# Designing a minibinder for a KTSC domain-containing protein

The target is a KTSC domain-containing protein from Photobacterium.

Target sequence: MIDWVIVSSDLIKKIGHDVTNDCLYIDFSQRDEYEVYANVSLYAFYHFSLATSIDEYYQQVIRSSYSLKH

Starting binder sequence: KKKRYIFVRAFRDKKTGKKIAKIFISGISNEEKAEKLIDLLKEKVKEEFGVDGVNVGILFNEDEDEEEDVDEIFDEVIDMLKNNGFLRKILQ

Computed backbone of the complex, before any changes:
Amino acid sequence: MIDWVIVSSDLIKKIGHDVTNDCLYIDFSQRDEYEVYANVSLYAFYHFSLATSIDEYYQQVIRSSYSLKH
Amino acid sequence: KKKRYIFVRAFRDKKTGKKIAKIFISGISNEEKAEKLIDLLKEKVKEEFGVDGVNVGILFNEDEDEEEDVDEIFDEVIDMLKNNGFLRKILQ
Repeated sequence: MIDWVIVSSDLIKKIGHDVTNDCLYIDFSQRDEYEVYANVSLYAFYHFSLATSIDEYYQQVIRSSYSLKH
Repeated sequence: KKKRYIFVRAFRDKKTGKKIAKIFISGISNEEKAEKLIDLLKEKVKEEFGVDGVNVGILFNEDEDEEEDVDEIFDEVIDMLKNNGFLRKILQ
């Protein structure tokens, strides 16, 4: 089951979390590609979704802290 | 028995000095309704409260039993923003 959050950002349309596999899904606004990050807890997912800037959090935290699976 | 969670905050962006309303809503039944609600909120909150930007996040699940009315949710968010003490202080 994937929890999806549609967000207000320039880069990202929505983010999703797969509770079973602890995977973070990122669907981008301007392209057909998506990213999947491994070992992202539900807590980290909601911290991301509540961030003041989704784009900054993605670039500064997600990309540097988690391994891209896809 | 799922409850809708609505979270509203206001702040001033330290880098730009811009006034931002942050809105997070849970309990939305599908992506289409969530997209409609985001569009409505981004337009009307900026206009109504004079903020420089609106940051909306909406949690949705593909859940078939939701009977939510987007207009009712919108009105609730507007009411919460009007009654938010942070927003009143930031807008001054």

All structures and binding effects described here are computed predictions, untested by experiment.

## The binder's third strand and its neighbours

The first candidate carries N55V in the binder's third strand, where N55 hydrogen-bonds to the backbone of target T52. After this replacement, the binder is predicted to bind tighter, and it becomes the running best. V55 rests against T52, while binder F11 loses its packing there and binder K22 loses a hydrogen bond to the backbone of target A51. Valine's nonpolar contact and preference for strands may outweigh these losses.

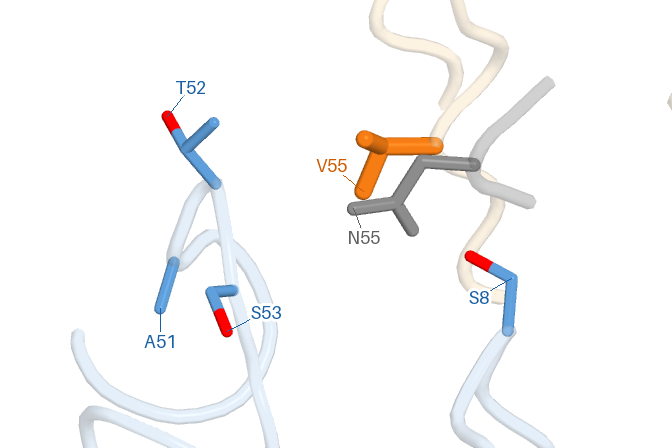
N55V beside target S8, A51, T52 and S53, with the old side chain gray, the new one orange and target residues blue. In every panel, a dashed line is a polar contact in that particular model; the description keeps to bonds found in a majority of the models.

F11Q+A34V+V56M alters three binder sites: F11 grazes target T52, A34 lies against target I6, and V56 hydrogen-bonds through its backbone to target S8. Predicted binding is greatly diminished, and no reliable complex emerges. Larger side chains at 34 or 56 may crowd the interface, but their effects cannot be separated from that of F11Q.

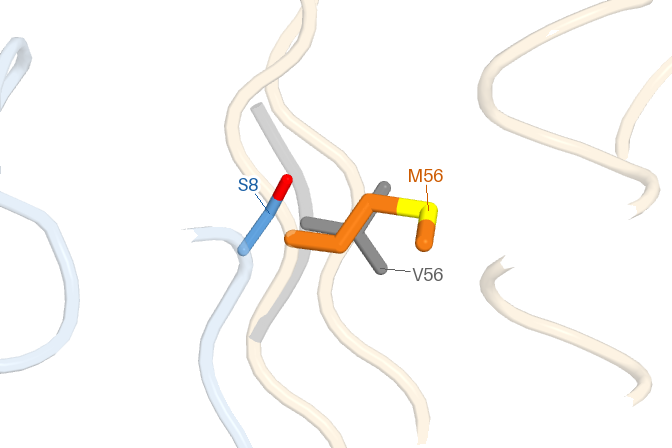
V56M beside target S8.

In F24I+N61S, binder F24 starts out against target V5, Y46 and L50, while binder N61 only brushes target D3. This variant is expected to bind far less avidly than the running best. Its placement on the target is uncertain. Isoleucine may fail to span the surface covered by the aromatic ring, though N61S could also contribute.

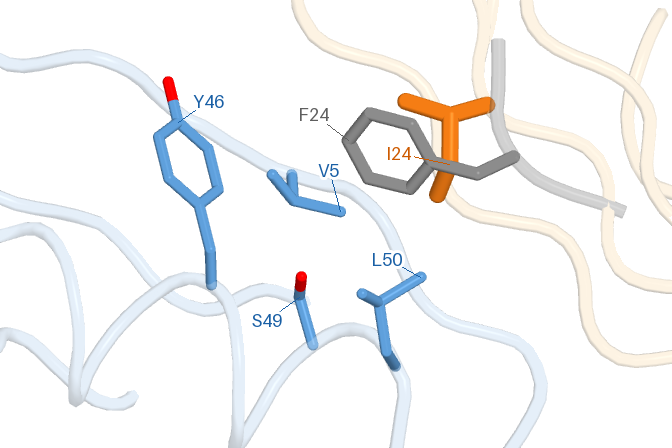
F24I with target V5, Y46, S49 and L50.

V54Q replaces a third-strand valine that has only marginal contact with target S8. The binder bearing it is predicted to underperform the running best by a wide margin, with no dependable binding arrangement. Direct contacts do not explain this; valine may help hold the strand in shape.

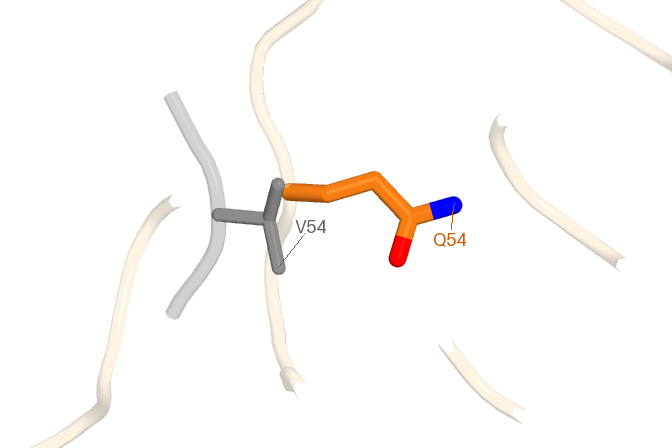
V54Q, with no target residue close enough to be drawn.

## The binder's first helix and the paired strands

K22R+E31R+A34R+F60R introduces arginine at four binder sites. K22 hydrogen-bonds to target L50 and T52, E31 forms salt bridges with target K13 and K14, and F60 pairs its backbone with target W4. Binder E31, A34 and F60 all touch target I6. The variant is expected to be a much weaker binder than the running best, and its contacts cannot be assigned. Reversing a charge beside two lysines is one plausible cause, and crowding around I6 is another.

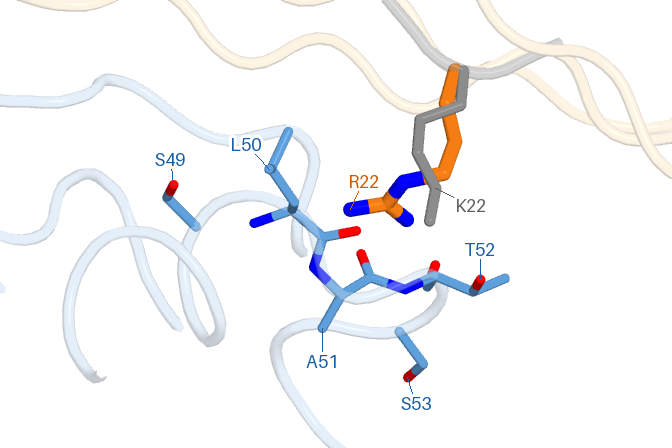
K22R, laid onto the earlier design's pose, with target S49, L50, A51, T52 and S53.

F11P+K42E changes a loop residue that skims target T52 and a first-helix lysine that leans on target S8. The complex is predicted to be tighter than with the running best, and both replacements are kept. P11 makes no lasting target contact, whereas E42 hydrogen-bonds to S8. Binder V55 gains packing with target L50, and binder I38 loses it with S8. A carboxylate is a good partner for a serine hydroxyl, which may explain the gain, although proline could also stiffen the loop.

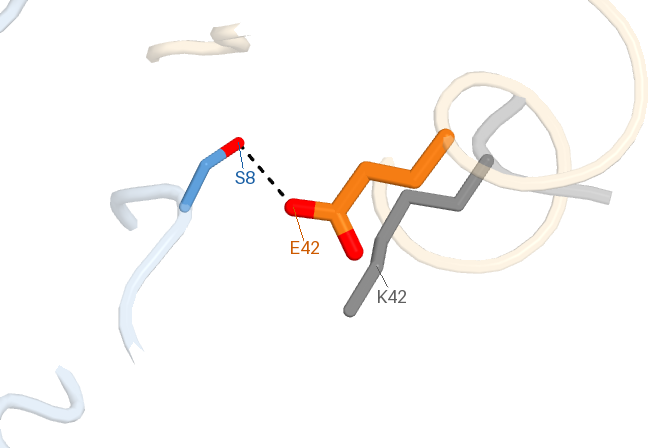
K42E beside target S8.

G57L adds a side chain to the third strand where glycine lightly touches target V5, I6 and L50. After this replacement, the binder is predicted to bind far more loosely, and the model finds no convincing fit. The neighbouring binder residues V56 and I58 pair backbone to backbone with the target, so leucine probably needs more room than the paired strands allow.

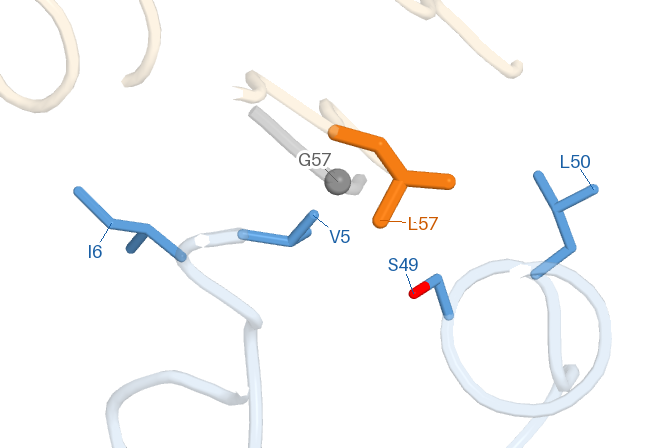
G57L among target V5, I6, S49 and L50.

E31R+E35L+E42P+V55F involves three glutamates of the first helix: E31 pairs with target K13 and K14, E35 with target K13, and E42 with target S8. Binder V55 sits against target L50 and T52. In this mutant, computed binding is sharply diminished, leaving no trustworthy contacts. Lost charge pairing, a proline within the helix and a bulky ring at 55 could each be responsible.

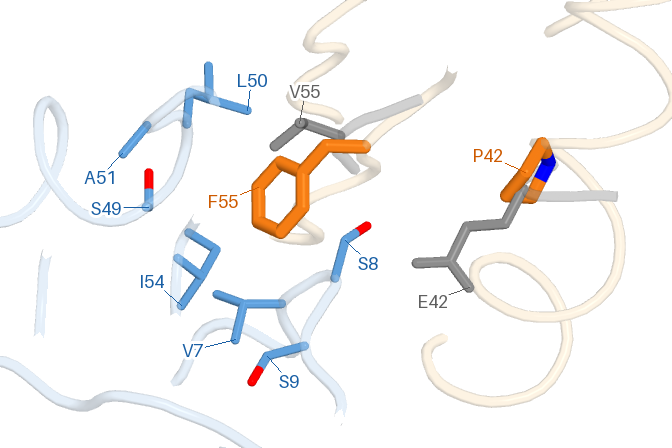
V55F and E42P, laid onto the earlier design's pose, near target residues including V7, S8, S49 and L50.

G53K+G57A replaces two third-strand glycines. G53 has no persistent target contact, and G57 just reaches target V5, I6 and L50. The variant is predicted to bind more avidly than the running best, and both replacements carry forward. K53 hydrogen-bonds to the backbone of target T52, while A57 nestles against target S49 and L50. A methyl group apparently fits where leucine does not, and removing glycines may steady the strand. Either replacement could supply the gain.

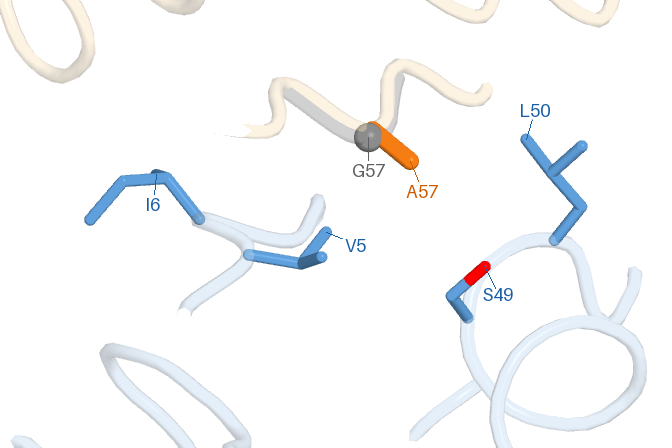
G57A among target V5, I6, S49 and L50.

The next candidate is E35Q+V55I+I58Y+F60Y. Binder E35 now only grazes target I6 and K13, binder V55 contacts target L50 and T52, and binder I58 and F60 form backbone hydrogen bonds with target I6 and W4, respectively. This binder is predicted to fall far short of the running best, and no bound arrangement is clear. Enlarging three side chains along the pairing segment may disturb its fit, but no single replacement can be blamed.

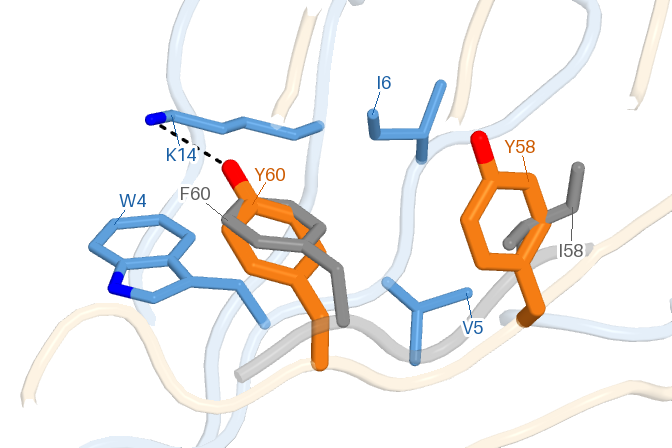
F60Y and I58Y with target W4, V5, I6 and K14.

## Side chains around target I6 and L50

K2N+I38L changes binder K2, which has no regular target partner, and binder I38, which covers target I6 and V7. The variant is predicted to be about the same as the running best in binding and is not retained. N2 stays unengaged and L38 keeps both contacts, suggesting that either aliphatic shape serves here.

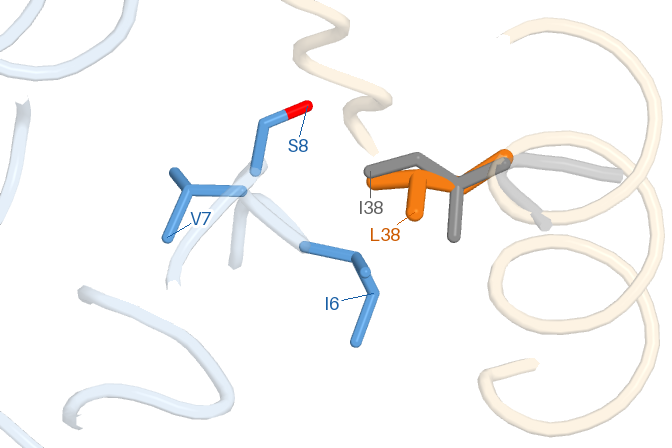
I38L beside target I6, V7 and S8.

I23F enlarges a residue of the binder's second strand that scarcely meets target L50. The complex is expected to be no different in strength from that of the running best, so isoleucine stays. F23 makes equally faint contact, and the ring seems to add little to the interface.

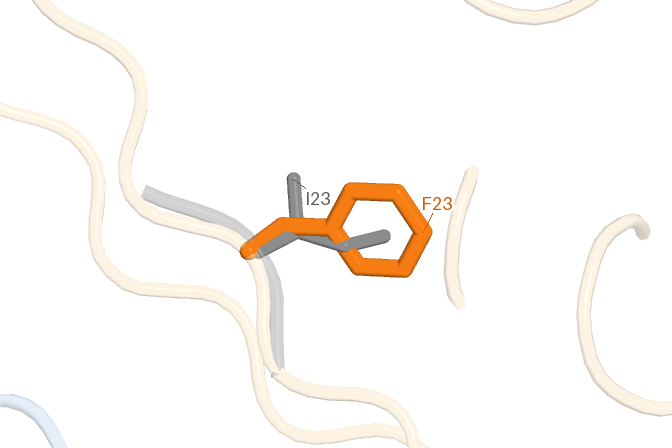
I23F, with no target residue close enough to be drawn.

Of the binder positions in I38K+E68Q+I90L, only 38 steadily touches the target, at I6 and V7. After these replacements, the binder is expected to bind tighter, and all three join the running best. K38 retains packing with I6, Q68 and L90 make no lasting target contact, and binder E31 now lies near the like-charged target D27. These contacts do not explain the improvement. Lysine's hydrocarbon stem can stand in for some nonpolar packing, and the benefit may arise within the binder itself.

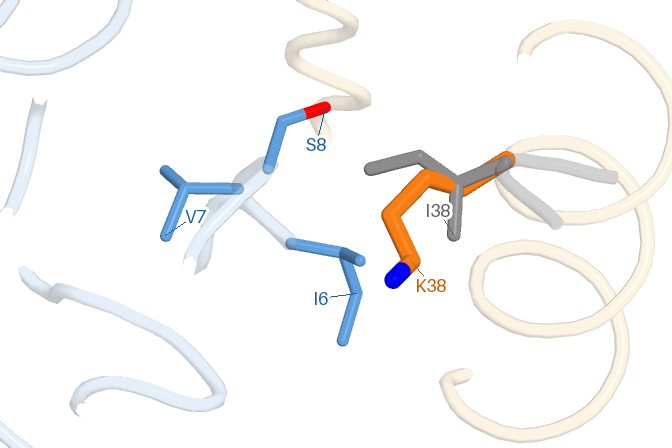
I38K beside target I6, V7 and S8.

K22M+I23F+F24M rewrites part of the second strand. K22 both lies against and hydrogen-bonds to target L50 and T52, I23 brushes L50, and F24 covers target Y46 and L50. The mutant's modelled binding is diminished. Both methionines keep the packing partners, but M22 cannot make lysine's hydrogen bonds. Binder V55 and A57 also lose their packing with L50, as binder F60 does with target K14. New contacts, from binder F7 to L50 and a salt bridge from binder K15 to target E56, apparently do not compensate. Since I23F alone makes little difference, the methionines are the likelier cause.

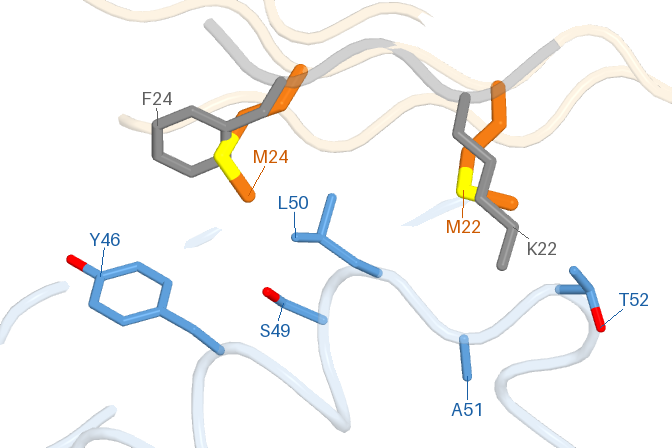
K22M and F24M with target Y46, S49, L50, A51 and T52.

K38E+V54T+V56Y+A57M falls mostly in the third strand. Binder K38 touches target I6, V54 skims target S8, V56 pairs its backbone with that serine, and A57 fits against target S49 and L50. The variant is predicted to bind much less avidly than the running best, and it cannot be placed reliably. Methionine at 57 may overfill the space, as leucine seems to, though the other replacements could also matter.

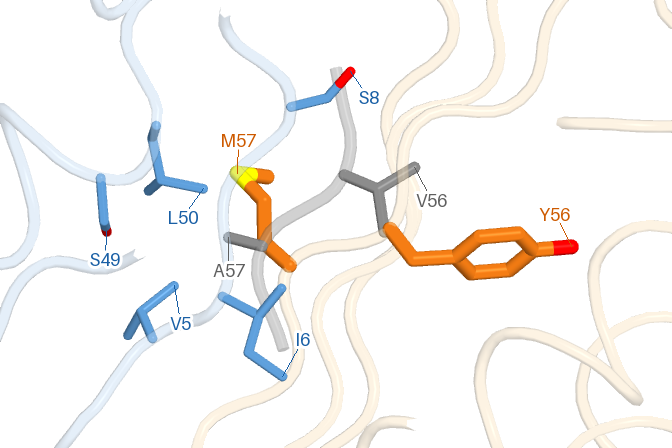
A57M and V56Y with target V5, I6, S8, S49 and L50.

## The binder's first helix and nearby loops

E43K reverses the charge of a first-helix residue with no consistent target contact. The binder bearing it is predicted to perform like the running best, and the replacement is dropped. K43 finds no partner either, and binder K22 loses its packing with target T52. Charge at 43 probably matters little because the side chain stays outside the interface.

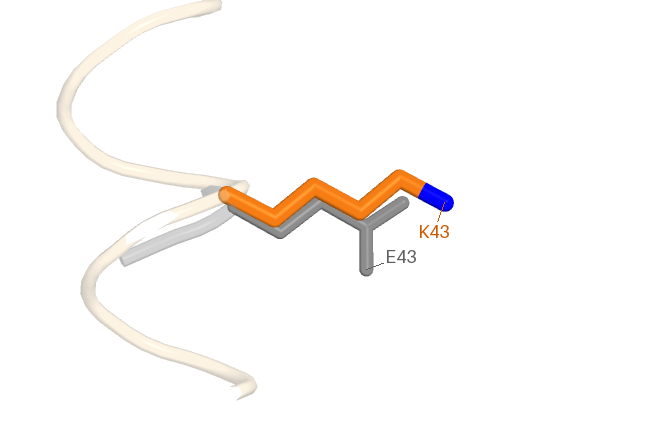
E43K, with no target residue close enough to be drawn.

In N30S+E35I+F60Y+G85P, two of the original binder residues engage the target. E35 touches target I6 and forms a salt bridge with target K13, while F60 pairs with the backbone of target W4 and lies against W4, I6 and K14. The variant is predicted to be a stronger binder than the running best, and all four replacements are kept.

I35 gives up the salt bridge but still contacts I6. Y60 preserves the backbone pairing and the packing with W4 and I6, and now hydrogen-bonds to K14. Binder S30 and P85 have no steady target partners, and binder E31 is no longer close to target D27. A more nonpolar neighbour for I6, the tyrosine hydroxyl and reduced repulsion may all help, although none is tested alone. F60Y also appears in the unfavourable E35Q+V55I+I58Y+F60Y, showing how little a combined result can say about one member.

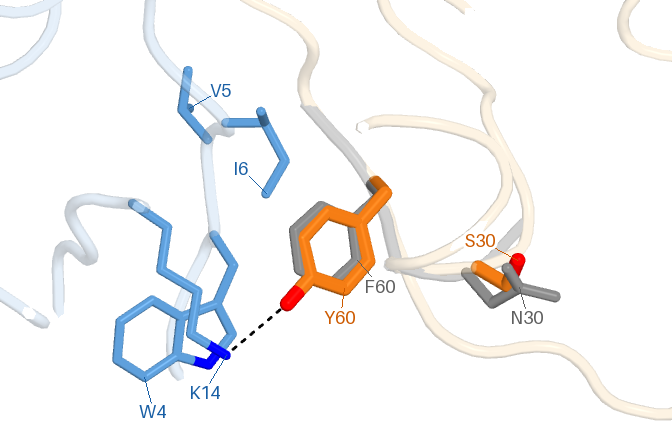
F60Y and N30S with target W4, V5, I6 and K14.

## What the target asks of a binder

The candidate that adds N30S+E35I+F60Y+G85P is the best overall. It is predicted to bind far better than the starting design, with a confidently modelled interface.

Final binder sequence: KKKRYIFVRAPRDKKTGKKIAKIFISGISSEEKAIKLKDLLEEKVKEEFGVDKVVVAILYNEDEDEEQDVDEIFDEVIDMLKNNPFLRKLLQ

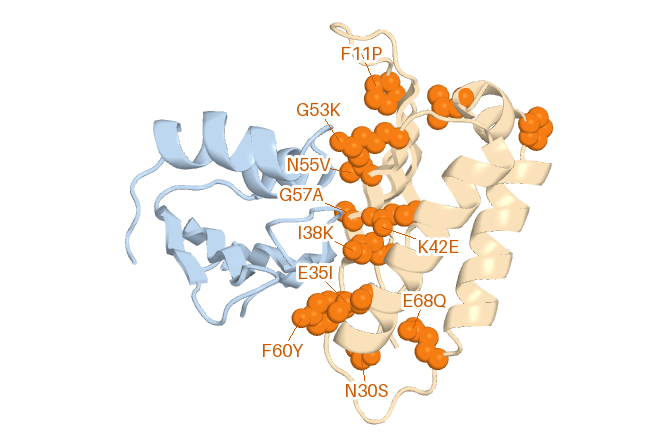
The whole final complex, with the target pale blue, the binder pale orange and side chains that differ from the start as orange spheres.

The predictions favour a binder that pairs along the target's strand, with the backbones of binder V56, I58 and Y60 hydrogen-bonding to target S8, I6 and W4. Compact nonpolar side chains suit the surface around target L50: valine at binder position 55 and alanine at 57. Binder V54 appears important despite its minimal contact. Nearby, the favoured design keeps aromatic F24 against target Y46 and uses lysines at 22 and 53 to hydrogen-bond around target T52.

Target I6 is covered by binder A34, I35, the stem of K38 and the ring of Y60, with position 38 also accepting isoleucine or leucine. Polar partners border this patch: binder E31 for target K13 and K14, binder Y60 for K14, and binder E42 for target S8.

The clearest things to avoid are a bulky side chain such as leucine at binder position 57 and glutamine at 54, each predicted to be very costly alone. Arginine at 31, proline at 42, large residues at 55, 56 or 58, and loss of binder K22 or F24 also warrant caution, although the predictions disfavour them only in combination with other replacements.